Q: The target is a bacterial stress-response A/B barrel domain-containing protein: MIMKRRAYLKTLLAAGAAVPVAAQKAAPKNPIVLYVDMQVAPAKEADLLRMFHNDFLPTAKKHEGFIDLKIVKLRTALQGAAPAGMNYRFQLTFASEELRQKWIASPDHARVWPPMEATMLDTKKYTVLLCDAV

The starting minibinder is: SQEEALGEILKELVALFQAVEAAGKVDLAAYRRSLRGLREKLQEQVKAAENEDIKEKLKIISHMQKLAIQIEKKSHILLSLKNIIEELAKLLP

Here is the predicted structure of the unmutated complex.
Amino acid sequence: MIMKRRAYLKTLLAAGAAVPVAAQKAAPKNPIVLYVDMQVAPAKEADLLRMFHNDFLPTAKKHEGFIDLKIVKLRTALQGAAPAGMNYRFQLTFASEELRQKWIASPDHARVWPPMEATMLDTKKYTVLLCDAV
Amino acid sequence: SQEEALGEILKELVALFQAVEAAGKVDLAAYRRSLRGLREKLQEQVKAAENEDIKEKLKIISHMQKLAIQIEKKSHILLSLKNIIEELAKLLP
């Protein structure tokens, strides 16, 4: 049986989709910062930077809550050990975790993140840290 | 047909959304099992797609499912399922 687009959407809307209703409570004021510590394969560094600057960054900028995004290359650890194998750090700032969740749930993110993830030596071992801006 | 298979996947995604929405506490093991099964069916449709534009859109939806499988918070699960449902529905008449 083929389900029509309109019937699917009516069913979802009738179920009271979980879109938040604006609350009158005080919201957290601090944006979040996400750090991804990347272990990029040396042969794929140019591909990572091209995909980041040409596609990922412009795409992410379109999304509500986007504040800033940069990739930095590790030069050296001045004190303490750098995470094993880390050569790049991805730093993303969003106005809230709720807005970042909308971004990561989007088809845009599903298009642009996997190619960057694929540049890493081990796609299961990179670190993702969610931090509050204080 | 591909259209019929995608329609059945969409129907099951809507049912999963409704089950999660109705649950007081989400049974994460059951949720993950259901969504993994639906992703396997979608991946069969990725392989079967002859139109390259359709195939790319299905790959995006499959990745959205992959990310949603790891979500634990109910509100985030519902948001992700809603987006997956909406994207898949765009491919159907």

Where do they meet?

A: Binder helices 3 and 4 lie against a mostly helical target patch from Gln101 to Pro114, while helix 1 meets the target's N-terminal stretch. All structures and binding changes here are computed predictions, not measurements.

Q: Call the best design so far the template. What happens to binding if we go with H76Y?

A: Predicted binding gets weaker, so the template stays. Binder His76 rests against target Gln101, and tyrosine also reaches Glu98 and Lys102. The pose shifts, adding polar contacts but pulling binder Ile60 and Met64 off target Pro107, which may explain the loss.

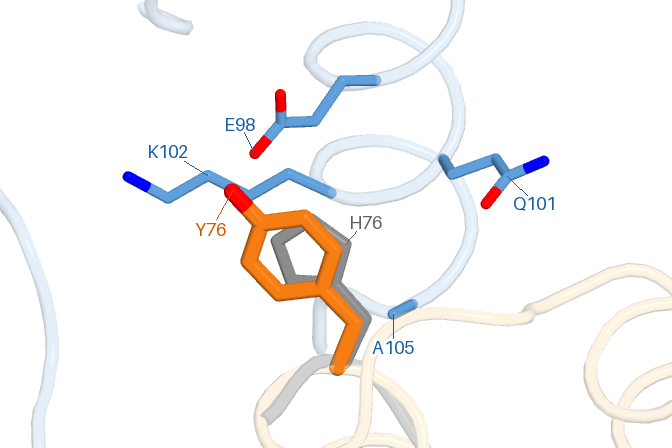
H76Y by target Glu98, Gln101 and Lys102, old binder overlaid on the new pose, with the old side chain gray, the new orange and target residues blue. Each close-up shows one of several predicted models, with close polar atoms joined by dashes; the discussion ignores those that don't recur across predictions.

Q: Is the effect of H76D with E87D positive, negative, or null?

A: Strongly negative, by prediction. The original residues touch target Gln101 and Pro107 respectively, but this candidate cannot be placed reliably, so contacts cannot apportion the blame.

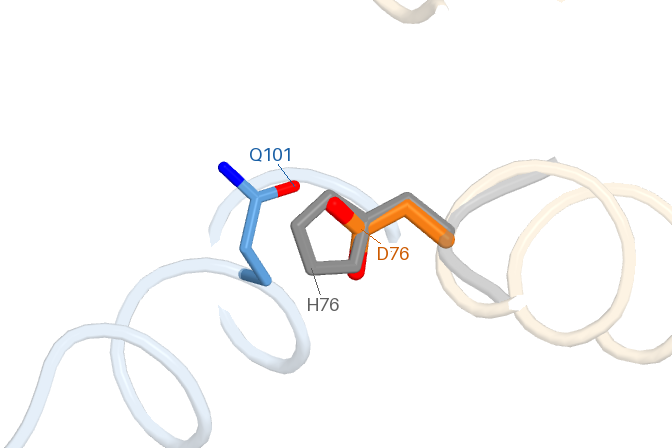
H76D near target Gln101, with the variant overlaid on the earlier pose.

Q: Does I71Q favour binding or disfavour it?

A: It greatly favours predicted binding and enters the template. Ile71, in a binder loop, has no lasting target contact, while glutamine grazes target Gln101 and Ile104. An amide may suit this partly polar edge, though such light contact hardly explains so large a gain.

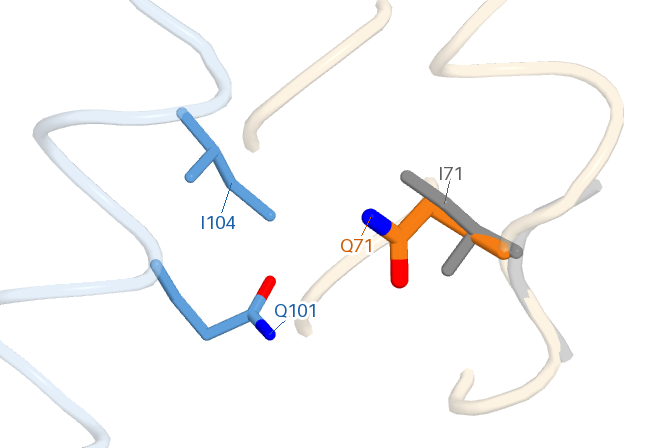
I71Q beside target Gln101 and Ile104.

Q: Does L67F make a better or a worse binder?

A: Neither; it is predicted to stay comparable, and ties leave the template unchanged. Leucine on helix 3 brushes target Ile104 and His109, whereas phenylalanine settles against Ile104 alone.

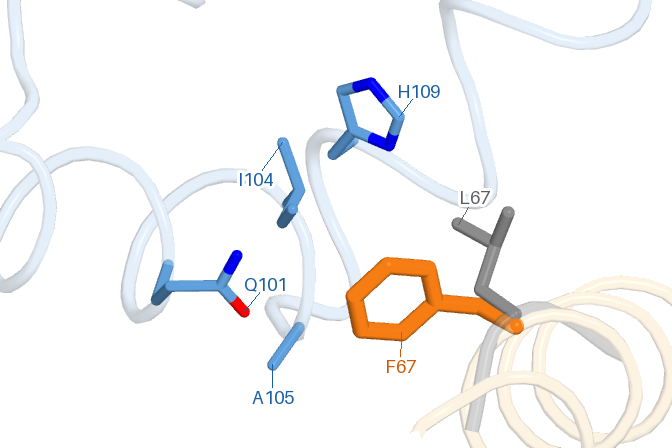
L67F near target Ile104 and His109.

Q: Characterise the effect of E87Q.

A: Neutral: modelled binding is essentially unaltered. Both side chains lie against target Pro107 from helix 4, suggesting the charge is dispensable.

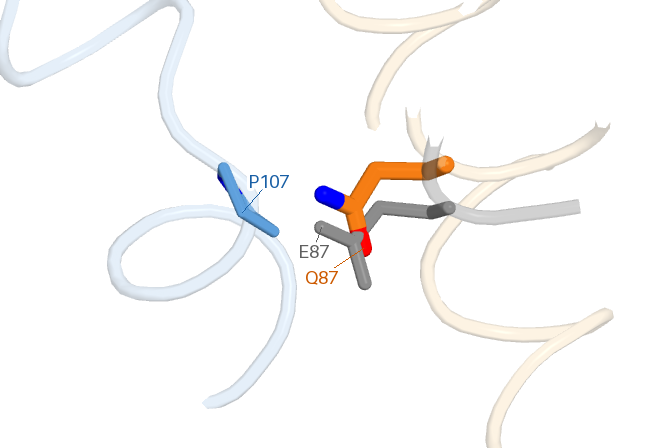
E87Q beside target Pro107.

Q: What happens with K11R?

A: Nothing really, in the prediction. Lysine on helix 1 only skims target Met3 and Tyr8, and arginine holds no contact, so there seems little to lose.

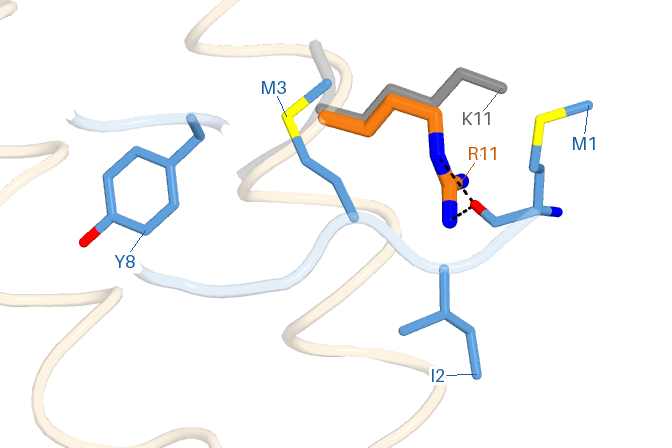
K11R near target Met3 and Tyr8.

Q: Is I60L with N83F positive, negative, or null for affinity?

A: Very negative, as computed. At binder position 60, leucine keeps target Pro107 and Arg111 and adds Ala110. Phenylalanine at 83 spreads over target Lys102 and Ala105 through Pro107, but forfeits asparagine's hydrogen bond to the Ala105 backbone. The ring may fit poorly there, though neither swap is tested alone.

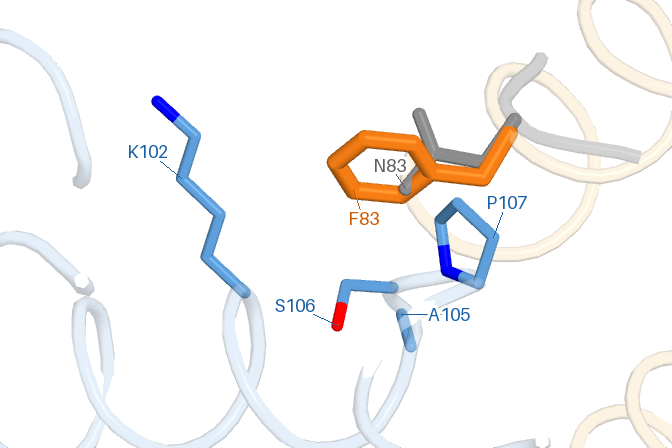
N83F against target Lys102, Ala105, Ser106 and Pro107.

Q: Do F17H and P93Y together favour binding?

A: They seem to leave predicted binding level. Binder residue 17 stays against target Leu12, while the terminal tyrosine leans on target Arg6, where proline grazes Ile2 through Arg5. The pose shifts without evident benefit.

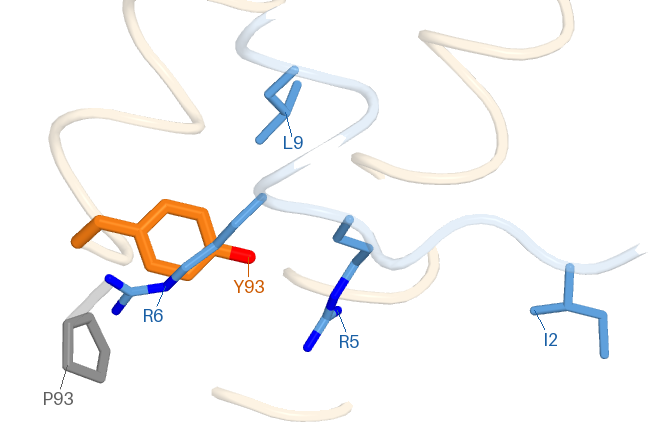
P93Y near target Ile2, Arg5 and Arg6.

Q: Would E3I with M64S give a better or a worse binder?

A: A far worse one is predicted, with no dependable placement. In the template, binder Glu3 touches target Ile2, and binder Met64 covers target Pro107 and Ala110. Small, polar serine could leave that nonpolar patch bare, but E3I may contribute too.

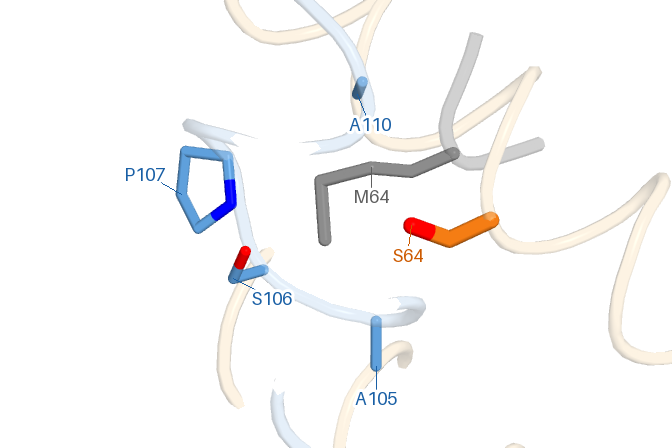
M64S near target Pro107 and Ala110.

Q: How would you characterise V46I with L79V?

A: Unfavourable: predicted binding suffers. Position 46, on binder helix 2, makes no lasting contact either way. Binder Leu79 sits against target Lys102 and Ala105, while valine meets Val19 instead. Losing leucine's reach is a plausible cause, though it is not isolated.

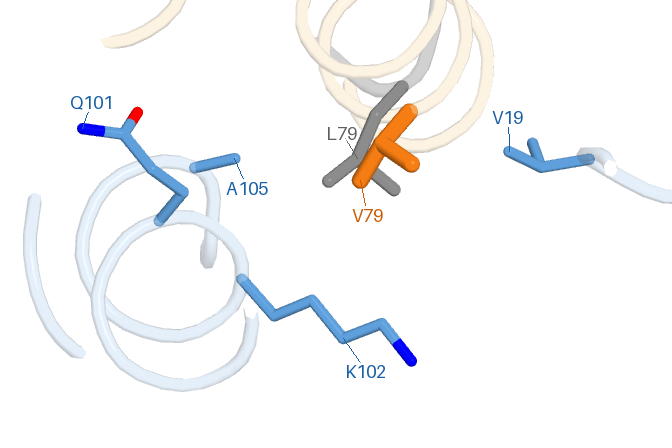
L79V with target Val19, Lys102 and Ala105.

Q: What if we go with A89E?

A: Expected binding is roughly unchanged. Alanine, late in helix 4, touches target Arg5, and glutamate forms salt bridges with Arg5 and Arg6. Such pairs may only repay the cost of taking charges out of water.

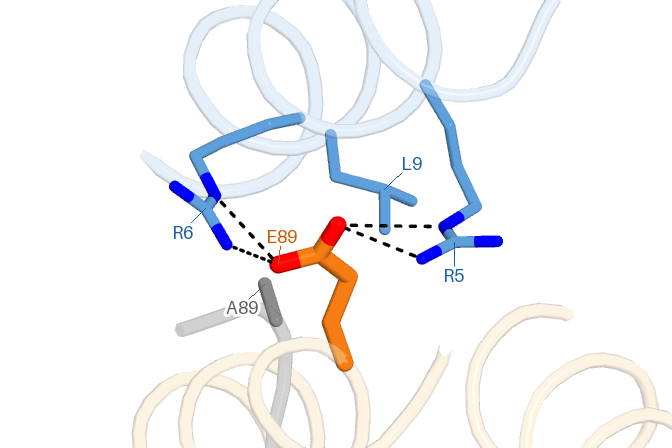
A89E beside target Arg5, Arg6 and Leu9.

Q: Is S80H positive, negative, or null?

A: Positive for predicted affinity, so it joins I71Q in the template. Serine on helix 4 scarcely reaches target Ala105. Histidine lies against Ile104 and Ala105 and hydrogen-bonds to Gln101, which binder Leu79 now touches too. The ring probably fills spare room while supplying a polar partner.

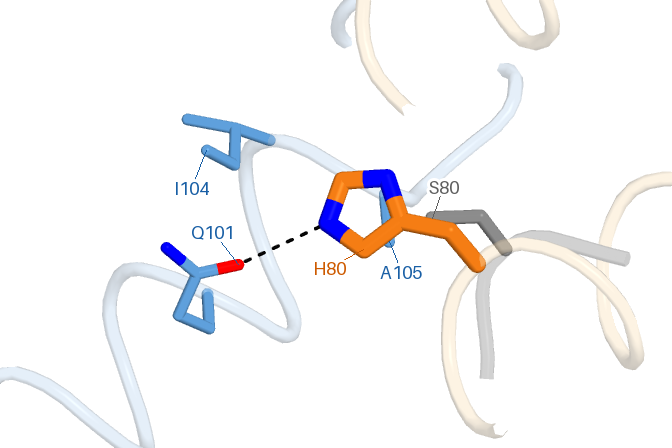
S80H against target Gln101, Ile104 and Ala105.

Q: Does N83D favour binding or disfavour it?

A: Neither, the prediction suggests. Aspartate stays against target Ala105 but loses the backbone hydrogen bond, and binder Leu79 slips off that alanine. The bond therefore seems dispensable, at least when the side chain keeps its size.

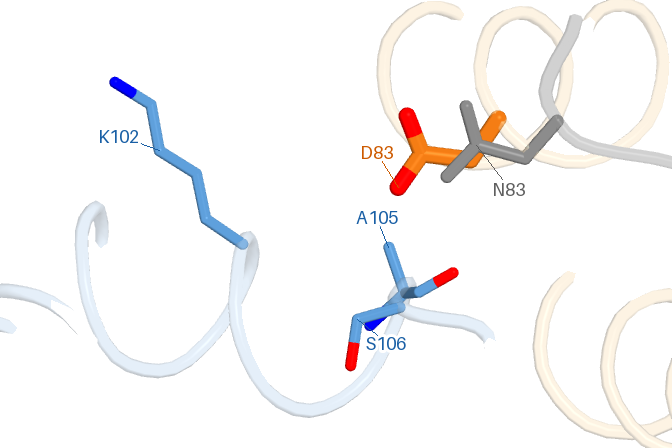
N83D beside target Ala105.

Q: Is the binder better or worse with H76K?

A: Worse, as modelled. In this template, binder His76 hydrogen-bonds to target Glu98 and touches Gln101, and lysine keeps only the latter contact. Binder Lys73 also loses its salt bridge to Glu98, and binder His80 its bond to Gln101. A flexible chain may support this network less well than a ring.

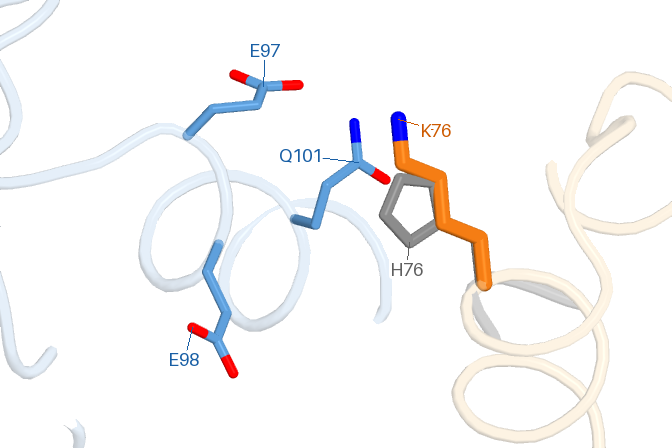
H76K near target Glu97, Glu98 and Gln101.

Q: Characterise H63Y together with H76Y.

A: Favourable: predicted binding improves, and both swaps enter the template. On helix 3, Tyr63 keeps histidine's contacts with target Ala110 and Pro114 and adds Trp113. Binder Tyr76 lies along target Glu97, Glu98 and Gln101, although the hydrogen bond and salt bridge to Glu98 go. H76Y alone hurts the starting design, which hints that Tyr63 drives the gain, but the template has since changed, so credit remains uncertain.

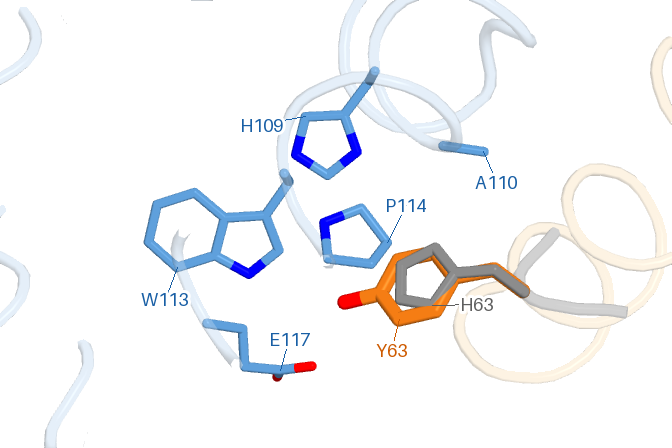
H63Y against target Ala110, Trp113 and Pro114.

Q: What happens to binding with P93R?

A: Little change is predicted. The binder's last residue gives up its contact with target Ile2, and arginine finds no stable partner, so this end probably contributes little.

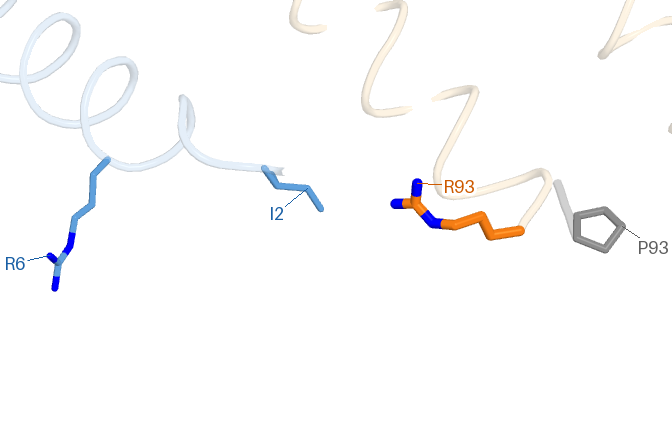
P93R near target Ile2 and Arg6.

Q: Is F17D with K73E positive, negative, or null?

A: Null, by prediction. Binder Phe17 touches target Ala17, and binder Lys73 now only grazes target Glu98. Neither acidic replacement holds a contact, suggesting both positions are peripheral.

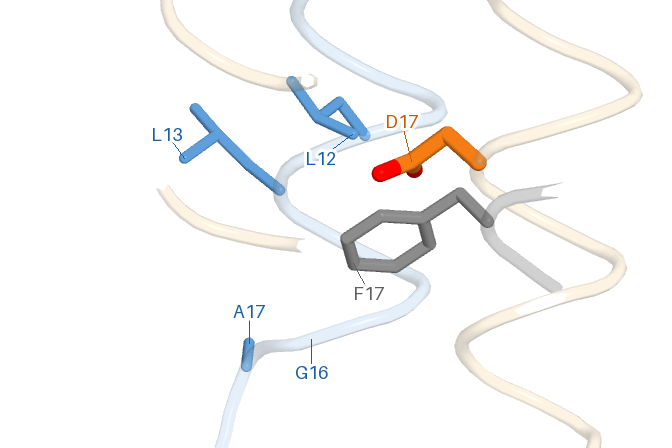
F17D near target Leu12, Leu13, Gly16 and Ala17.

Q: Does L67M favour binding or disfavour it?

A: Neither, as computed. Methionine keeps leucine's contact with target Ile104 and adds His109, while binder Tyr63 gains a hydrogen bond to target Glu117. The contacts don't explain why this brings no gain.

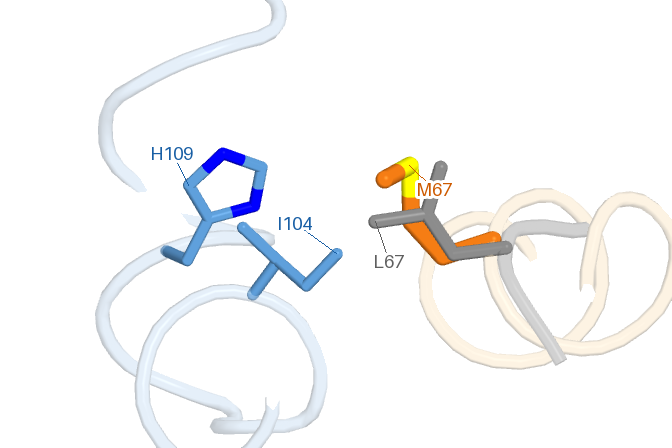
L67M beside target Ile104 and His109.

Q: Does Y63F make a better or a worse binder?

A: Neither; predicted affinity stays comparable. Phenylalanine covers target Ala110, Trp113 and Pro114 just as tyrosine does, so the ring appears to matter more than the hydroxyl.

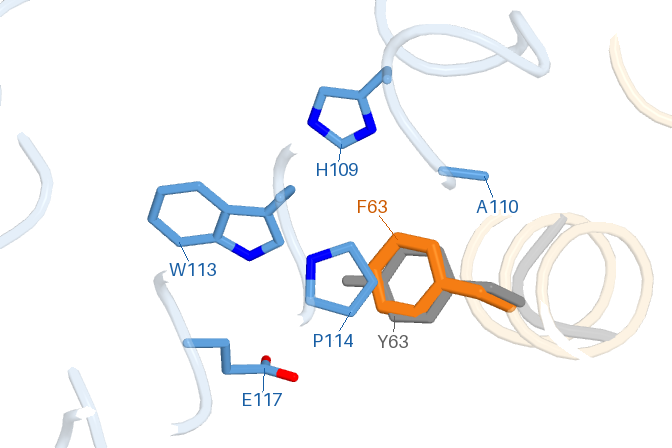
Y63F against target Ala110, Trp113 and Pro114.

Q: Which candidate ranks best overall?

A: The one carrying H63Y, I71Q, H76Y and S80H, predicted to bind far better than the start, with a confidently modelled interface: SQEEALGEILKELVALFQAVEAAGKVDLAAYRRSLRGLREKLQEQVKAAENEDIKEKLKIISYMQKLAIQQEKKSYILLHLKNIIEELAKLLP

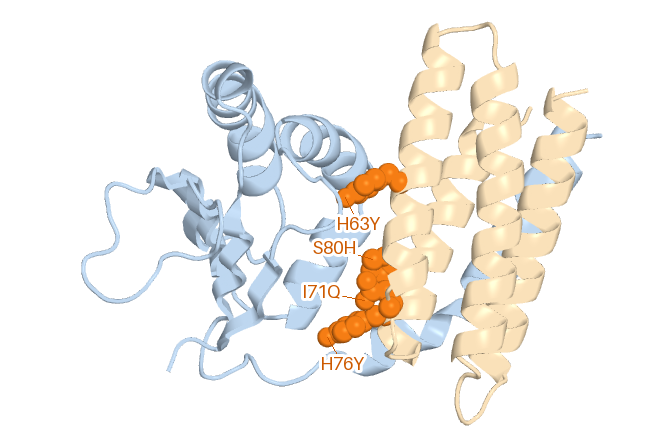
The final complex, with the target pale blue, the binder pale orange and side chains that differ from the start as orange spheres.

Q: So what does this target want from a binder?

A: The predictions favour a grip by binder helices 3 and 4 and the loop between them. Target Gln101 suits polar partners: binder Gln71 and His80, each beneficial as a single swap, both hydrogen-bond to it in the final model. Target Ala110, Trp113 and Pro114 suit tyrosine or phenylalanine at binder position 63, while target Ile104 accepts leucine, methionine or phenylalanine at 67.

They also favour keeping binder Ile60 and Met64 over target Pro107, Leu79 over target Lys102 and Ala105, and a compact polar residue at 83, though the losses behind that advice all come from paired swaps. Binder position 76 seems to prefer a ring, with tyrosine's value depending on context.

Avoid lysine at 76, and be wary of aspartate there, serine at 64, valine at 79, and I60L with N83F. Contacts gained or lost along the target's N-terminal stretch, even salt bridges, mostly leave predicted binding where it is.